The starting design is an antibody Fv, a heavy and a light variable domain, modelled against a DUF779 domain-containing protein.

Target: MAIQRVVASDAALNLINDLKLRHGELIFHQSGGCCDGSAPMCFAAGEFMLGDADILLGEIGNVPFYMSKSQYEYWKHTQLIIDAIPGNGGMFSLERPSGLRFITRSRLFTDEELSDL

Starting design: VH: DVQLQESGPSLVKPSQTLSLTCSVTGDSVTRRLWSWIRKFPGNRLEYMGYVDLEGNPTYNPSLKSRISITRDTSKNQYYLDLNSVTTEDTATYYCANAHGDYWGQGTLVTVSA VL: DIVLTQSPATLSVTPGNSVSLSCRASQSVVDLLHWYQQKSHESPRLLIKFATTLESGIPSRFSGSGSGTDFTLSINSVETEDFGMYFCQQNYGDHVTFGGGTKLEIK

Co-folded model of the target and the binder:
Amino acid sequence: MAIQRVVASDAALNLINDLKLRHGELIFHQSGGCCDGSAPMCFAAGEFMLGDADILLGEIGNVPFYMSKSQYEYWKHTQLIIDAIPGNGGMFSLERPSGLRFITRSRLFTDEELSDL
Amino acid sequence: DVQLQESGPSLVKPSQTLSLTCSVTGDSVTRRLWSWIRKFPGNRLEYMGYVDLEGNPTYNPSLKSRISITRDTSKNQYYLDLNSVTTEDTATYYCANAHGDYWGQGTLVTVSA
Amino acid sequence: DIVLTQSPATLSVTPGNSVSLSCRASQSVVDLLHWYQQKSHESPRLLIKFATTLESGIPSRFSGSGSGTDFTLSINSVETEDFGMYFCQQNYGDHVTFGGGTKLEIK
Repeated sequence: MAIQRVVASDAALNLINDLKLRHGELIFHQSGGCCDGSAPMCFAAGEFMLGDADILLGEIGNVPFYMSKSQYEYWKHTQLIIDAIPGNGGMFSLERPSGLRFITRSRLFTDEELSDL
Repeated sequence: DVQLQESGPSLVKPSQTLSLTCSVTGDSVTRRLWSWIRKFPGNRLEYMGYVDLEGNPTYNPSLKSRISITRDTSKNQYYLDLNSVTTEDTATYYCANAHGDYWGQGTLVTVSA
Repeated sequence: DIVLTQSPATLSVTPGNSVSLSCRASQSVVDLLHWYQQKSHESPRLLIKFATTLESGIPSRFSGSGSGTDFTLSINSVETEDFGMYFCQQNYGDHVTFGGGTKLEIK
């Protein structure tokens, strides 16, 4: 019933599970920028340094999903839907050797959903 | 307190192999992605490659036939080997983590007959 | 390869004035674009990650903007310790590349 700001497809959840088995605890960080083409990056916990400007948006597959405060201002009216598709992940993202990459799809929240956040 | 320090020769003859060591303190070499970067005279930077959490390297395609990046977990070090050097390989060489948070101080390597 | 073109090559500024440095990518790098400062005889220092996110410990007079192919590093009220080289770097493509750099020097 509670609406989540970030969710994952079954394909993304399967990839997350594989990465957890290989690398242990993970984090996600949505890359900065606006508009089409921001990329979710997947790192081992502690390998990527989070700063004061990073906020926790939610969890996918029990993995915390972060973004910067400035990114949040761009994304705050949309639900992020993390999917996995064939392709090369971002440089340094853990999925890159798998032949799959994470992508961010999005939809606007409805007015009712926004009121429930 | 992660610290990186490059070591190796400052002078290498053409056609030889340039070999550098990066000593890592304050963290395990297995817990981060580690890279080599060089700066040519004239302030041009070139990313040479990196090694991932499992020790698998990825190299700049322009160097792929000549470069090797490896690590030794027992010594907490990682290495650069660059084969068949020419004077065009004269540069300051840096080790760094892949995300660019930590850098060594750099070491100038001159390739000269 | 993704080519990063920085302009201008050299920028002379009086301390206290503001400047903007440009980085243009030959194809979209999304926001996997980062900014480094390098002063004489020092190692590069990460300033901005993911186009817009200020690295911890970097003064708030630095800011980044842009996405896709066009990126800007802005410095409000330049201080004397700010002069040196500035590089953009992308890690979206098949390998990491740097821009050619902008030299910021005192006027």

Every structure and every effect on binding here is a computational prediction, not a measurement. Residues are numbered sequentially along each chain.

Both chains gather around target Phe92, a loop residue met by heavy Leu33, Tyr47, Tyr50, Ala98 and His99 and by light Asn91 and Val96. Heavy His99 also lies against target Phe43 and Phe48 and hydrogen-bonds to target Glu47. Light Asp31 hydrogen-bonds along the target's Ser31 to Gly33 stretch.

## Mutant 1

Should heavy Y50D/L53K and light L32D be made, predicted recognition of the target deteriorates sharply. Heavy Tyr50 ordinarily covers target Met91 and Phe92, light Leu32 meets target Met41, and heavy Leu53 grazes target His23, Ala44 and Leu94. The mutant cannot be placed reliably, but charges plausibly suit these largely nonpolar patches poorly.

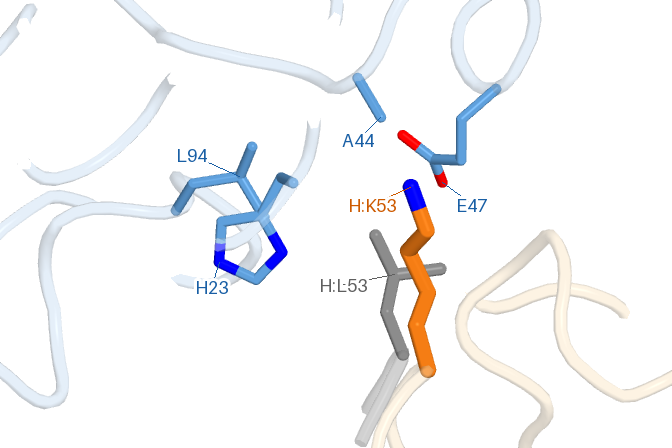
Heavy L53K laid onto the earlier pose near target His23, Ala44, Glu47 and Leu94, with the old side chain gray, the new one orange and target residues blue. Throughout, dashed lines are the polar contacts of just the one model drawn; the text follows the consensus of the predictions, so the two can differ.

## Mutant 2

With heavy H99Y and light V30R/L32A, the binder is predicted to bind less tightly. Besides His99, this replaces the light side chains touching target Gly37, Ser38 and Met41. The new arrangement is uncertain, so no single mutation takes the blame.

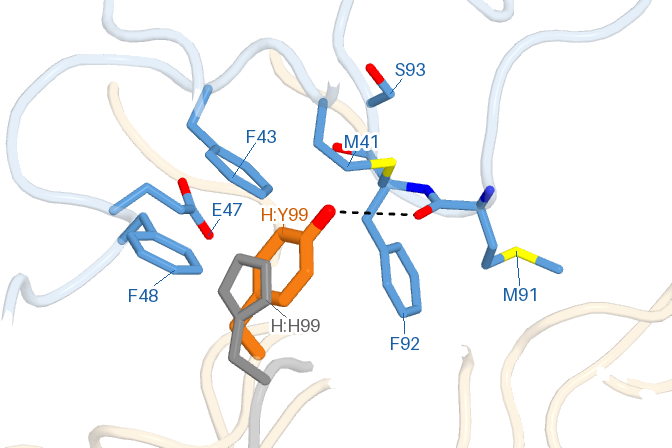
Heavy H99Y among target Phe43, Glu47, Phe48 and Phe92.

## Mutant 3

Carrying heavy L53M and light E55L, the binder is expected to bind about like the starting design, which stays. Methionine settles more fully against target His23 and Leu94, and light Leu55 brushes target Gly51. Heavy Glu54 loses target His23, however, so gains and losses may cancel.

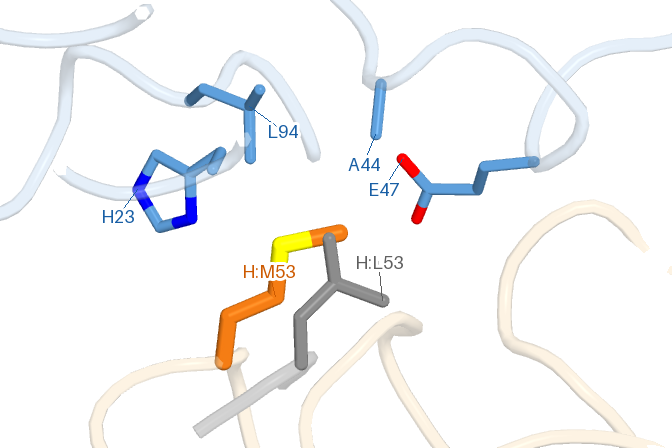
Heavy L53M beside target His23, Ala44, Glu47 and Leu94.

## Mutant 4

The heavy H99Y/D101N mutant's computed binding falls far short of the starting design's. In CDR-H3, Asp101 only skims target Met49, whereas His99 sits among the target's aromatic rings. The larger tyrosine may crowd that site, though there is no dependable structure to confirm it.

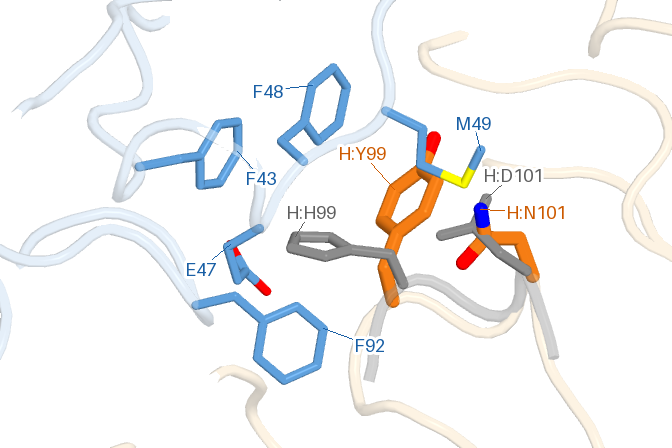
Heavy H99Y/D101N laid onto the earlier pose near target Phe43, Glu47, Phe48, Met49 and Phe92.

## Mutant 5

Think of heavy E54D/D101F with light E55L as a predicted upgrade to binding. Heavy Asp54 trades glutamate's contact with target His23 for a salt bridge to Arg22 on the same helix. Heavy Phe101 rests against target Phe48 and Met49, nonpolar partners that should suit a ring better than a carboxylate. Light Leu55 makes no lasting contact. Their contributions cannot be separated, and all three carry forward.

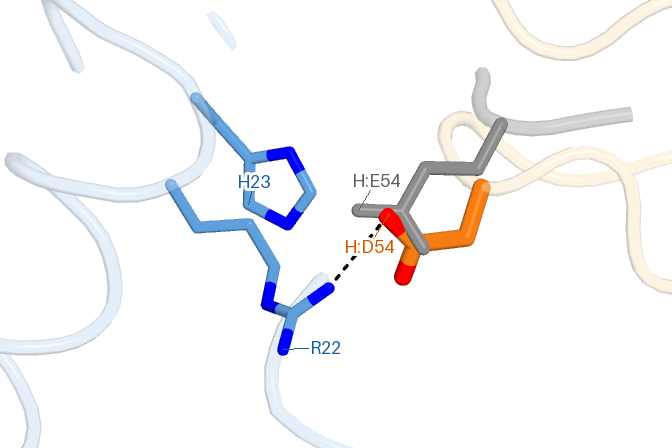
Heavy E54D beside target Arg22 and His23.

## Mutant 6

The mutant with heavy L33F and light K49G is predicted to keep roughly the affinity of the best design so far. Heavy Phe33 retains target Phe92 and spreads onto Glu47 and Leu94. Light Gly49 gives up lysine's contacts with target Phe48, Met49 and Asp54, possibly offsetting that gain. Neither is kept.

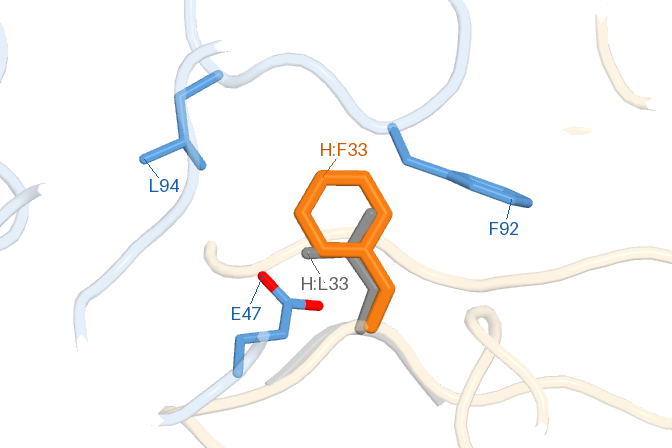
Heavy L33F with target Glu47, Phe92 and Leu94.

## Mutant 7

Should heavy D54E/H99G be made, modelled recognition deteriorates greatly. Glycine removes the ring that meets target Phe43, Glu47, Phe48 and Phe92, while glutamate lengthens the side chain paired with target Arg22. A central cavity is a plausible cost, although the mutant's placement is unresolved.

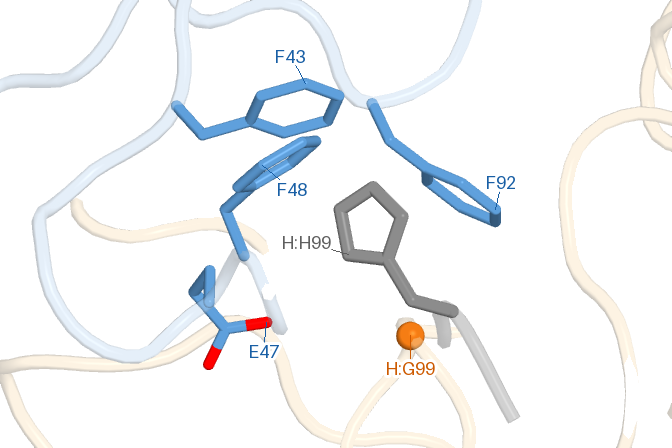
Heavy H99G amid target Phe43, Glu47, Phe48 and Phe92.

## Mutant 8

With heavy L53M alone, the modelled binder appears to bind about as tightly as before. Methionine keeps leucine's contacts with target His23 and Leu94 and adds Ala44. Either nonpolar side chain seems adequate, and leucine stays.

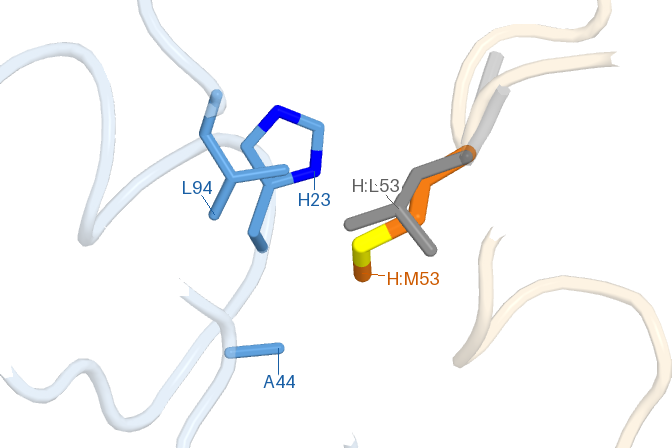
Heavy L53M against target His23, Ala44 and Leu94.

## Mutant 9

Carrying heavy D52R, the binder is predicted to bind far worse than the best design so far. This CDR-H2 aspartate only grazes target Pro97, and the mutant has no trustworthy pose, so contacts do not explain the loss. A long, positive side chain might disturb the loop.

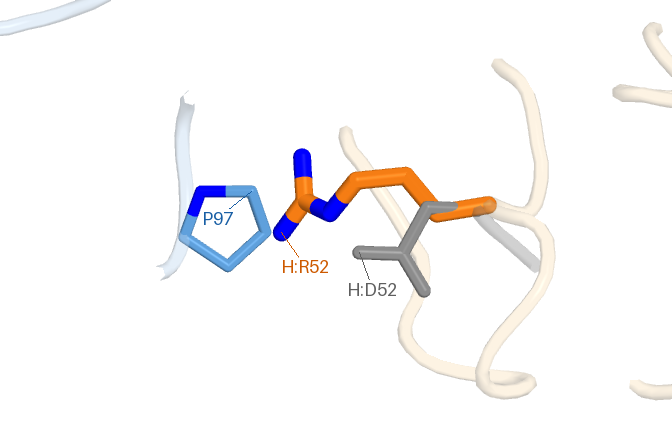
Heavy D52R near target Pro97.

## Mutant 10

The mutant combining heavy D52P and light G93D greatly underperforms the best design so far in computed binding. Both original residues touch lightly, heavy Asp52 at target Pro97 and light Gly93 at target Met91 and Arg96. Adding proline and removing glycine could restrict the loops, but the resulting geometry is uncertain.

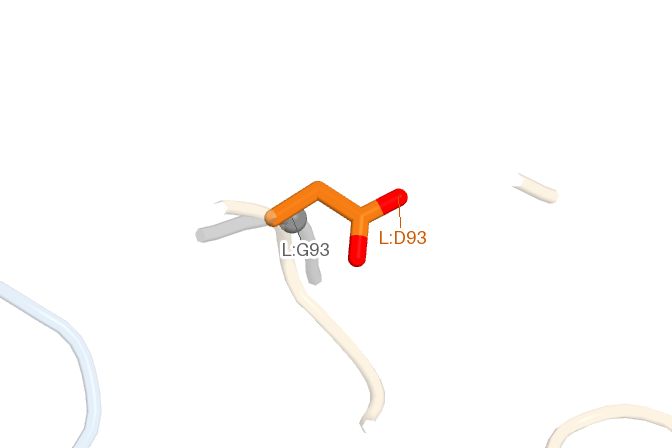
Light G93D, with no target residue close enough to draw.

## Mutant 11

Think of heavy L53M with light S56V as an expected upgrade. Heavy Met53 again meets target His23, Ala44 and Leu94. Light position 56 shifts its faint contact from target Gly51 and Asp52 to Leu50, and nearby light Thr53 gains target Ala53. Since L53M alone is neutral, valine probably tips the balance, perhaps by reseating CDR-L2. Both carry forward.

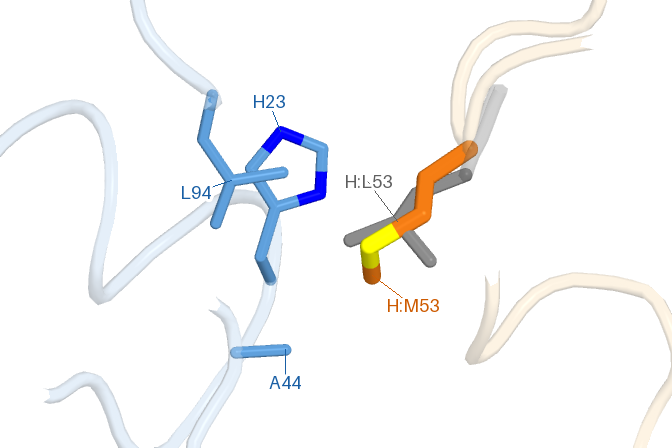
Heavy L53M alongside target His23, Ala44 and Leu94.

## Mutant 12

The heavy L33R/M53S/A98G mutant is predicted to lose much of its affinity. Heavy Leu33 and Ala98 both flank target Phe92, and heavy Met53 covers the patch around target Leu94. No reliable pose emerges, but adding charge while stripping nonpolar surface likely spoils this enclosure.

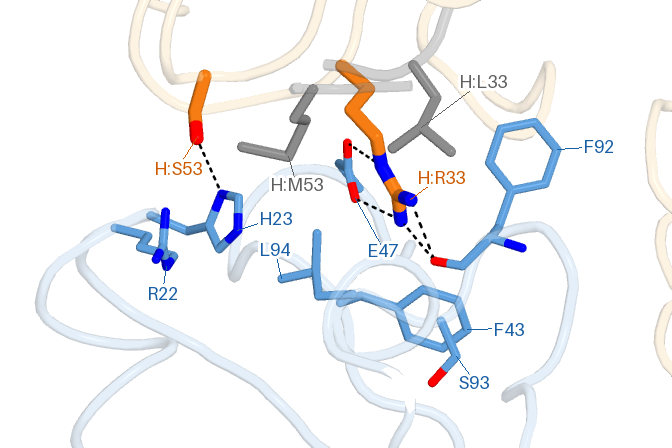
Heavy L33R/M53S near target Arg22, His23, Glu47, Phe92 and Leu94.

## Mutant 13

Should heavy D54F and light T52D be made, recognition is expected to deteriorate steeply. Phenylalanine cannot keep the salt bridge to target Arg22, and light Asp52 puts a charge where threonine skims target Ser70. Either could matter, and the mutant's own contacts are unclear.

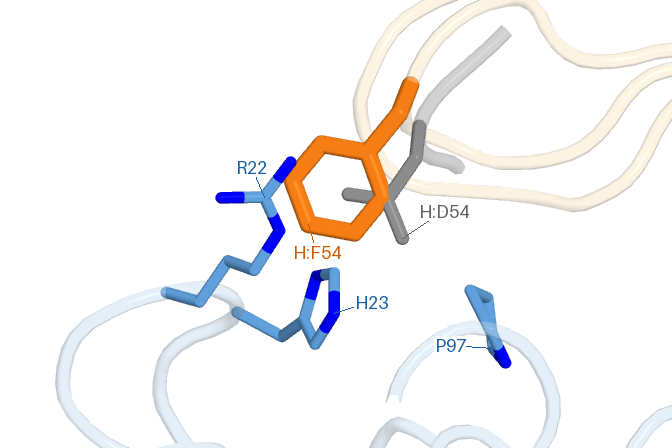
Heavy D54F laid onto the earlier pose near target Arg22, His23 and Pro97.

## Mutant 14

With heavy H99M, the binder is predicted to hold the target less tightly. Methionine still reaches target Phe43 and Phe92 but loses Glu47, and light Thr53 and Leu54 also lose contacts. Histidine's compact, polar ring may serve aromatic and acidic neighbours together in a way methionine cannot.

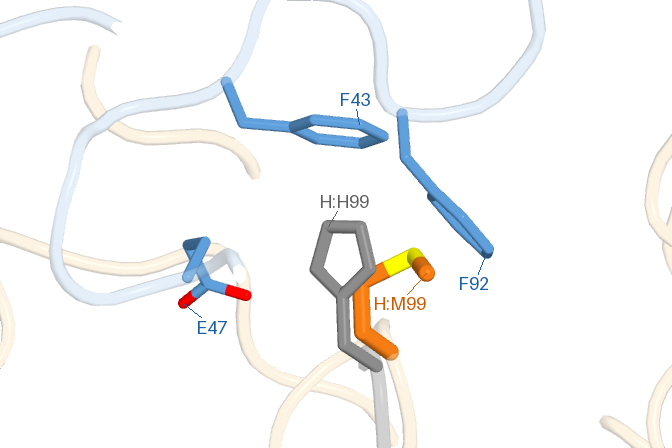
Heavy H99M with target Phe43, Glu47 and Phe92.

## Mutant 15

Carrying light G93K, the binder is computed to bind better than the best design so far, and the mutation is kept. Like glycine, this CDR-L3 lysine only brushes target Met91. The backbone of heavy Leu33 gains a hydrogen bond to target Glu47, but the local contacts leave the improvement unexplained.

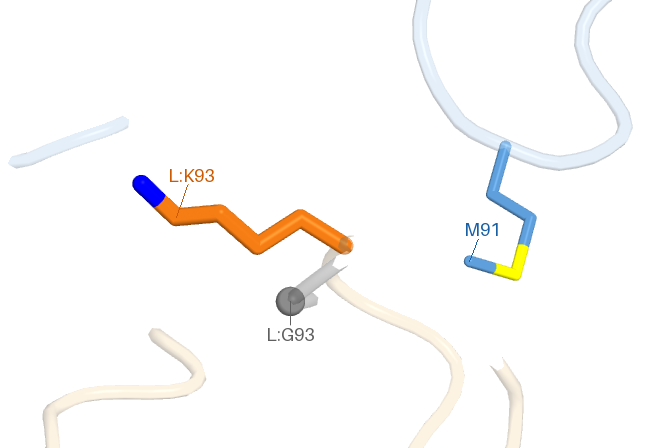
Light G93K near target Met91.

## Mutant 16

The heavy R32K mutant's predicted binding underperforms the best design so far. In CDR-H1, lysine preserves the charge and the hydrogen bond to the target's Gly46 backbone, yet loses the salt bridge to target Glu47. Arginine's broad guanidinium group seems better able to engage both at once.

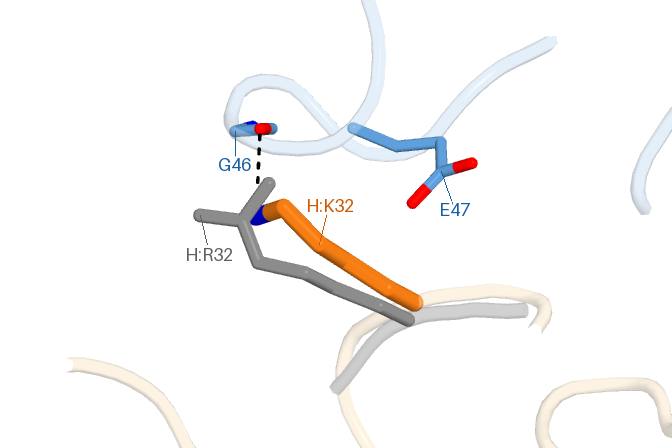
Heavy R32K beside target Gly46 and Glu47.

## Mutant 17

The light S28T/L32V/T53L mutant is expected to suffer a large loss of affinity. Light position 28 has no steady partner either way, and Val32 loses a faint touch on target Met41. Light Leu53 leaves threonine's partners, target Gly51 and Ala53, for Ser68. Light Leu54's backbone hydrogen bonds to target Asp52 vanish, as does heavy Arg32's salt bridge, suggesting a wider disturbance.

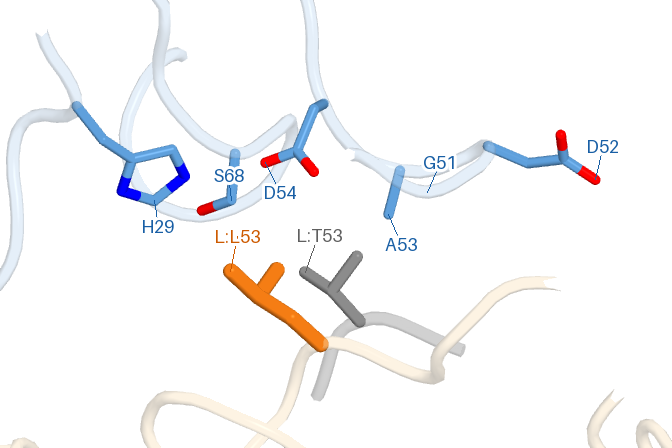
Light T53L near target Gly51, Asp52, Ala53 and Ser68.

## The resulting design

The best design overall is mutant 15, carrying heavy L53M/E54D/D101F and light E55L/S56V/G93K. It is predicted to bind far better than the start, with moderate confidence in the modelled interface.

Final design: VH: DVQLQESGPSLVKPSQTLSLTCSVTGDSVTRRLWSWIRKFPGNRLEYMGYVDMDGNPTYNPSLKSRISITRDTSKNQYYLDLNSVTTEDTATYYCANAHGFYWGQGTLVTVSA VL: DIVLTQSPATLSVTPGNSVSLSCRASQSVVDLLHWYQQKSHESPRLLIKFATTLLVGIPSRFSGSGSGTDFTLSINSVETEDFGMYFCQQNYKDHVTFGGGTKLEIK

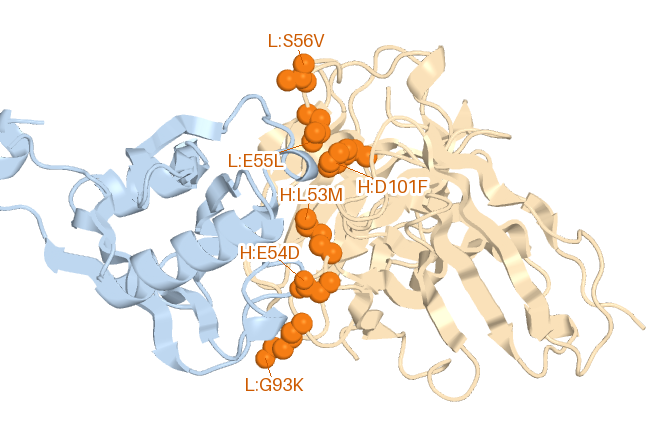
The whole final complex, with the target pale blue, the binder pale orange and side chains that differ from the start as orange spheres.

## What this target wants

The predictions favor a largely nonpolar enclosure for target Phe92, built from heavy Leu33, Tyr50, Ala98 and His99 with light Asn91 and Val96. Around it, they favor arginine at heavy 32 for target Glu47, aspartate at heavy 54 for target Arg22, phenylalanine at heavy 101 for target Met49, and methionine or leucine at heavy 53.

On the light chain, the favored design holds Thr53 and the Leu54 backbone against the target's Gly51 to Ala53 loop, with nonpolar residues at light 55 and 56 and lysine at light 93.

Single mutations argue against heavy R32K, D52R and H99M. Combined mutations suggest, less directly, avoiding other replacements of heavy His99, new charges against target Phe92 or Met41, and changes that loosen CDR-L2's backbone hydrogen bonds.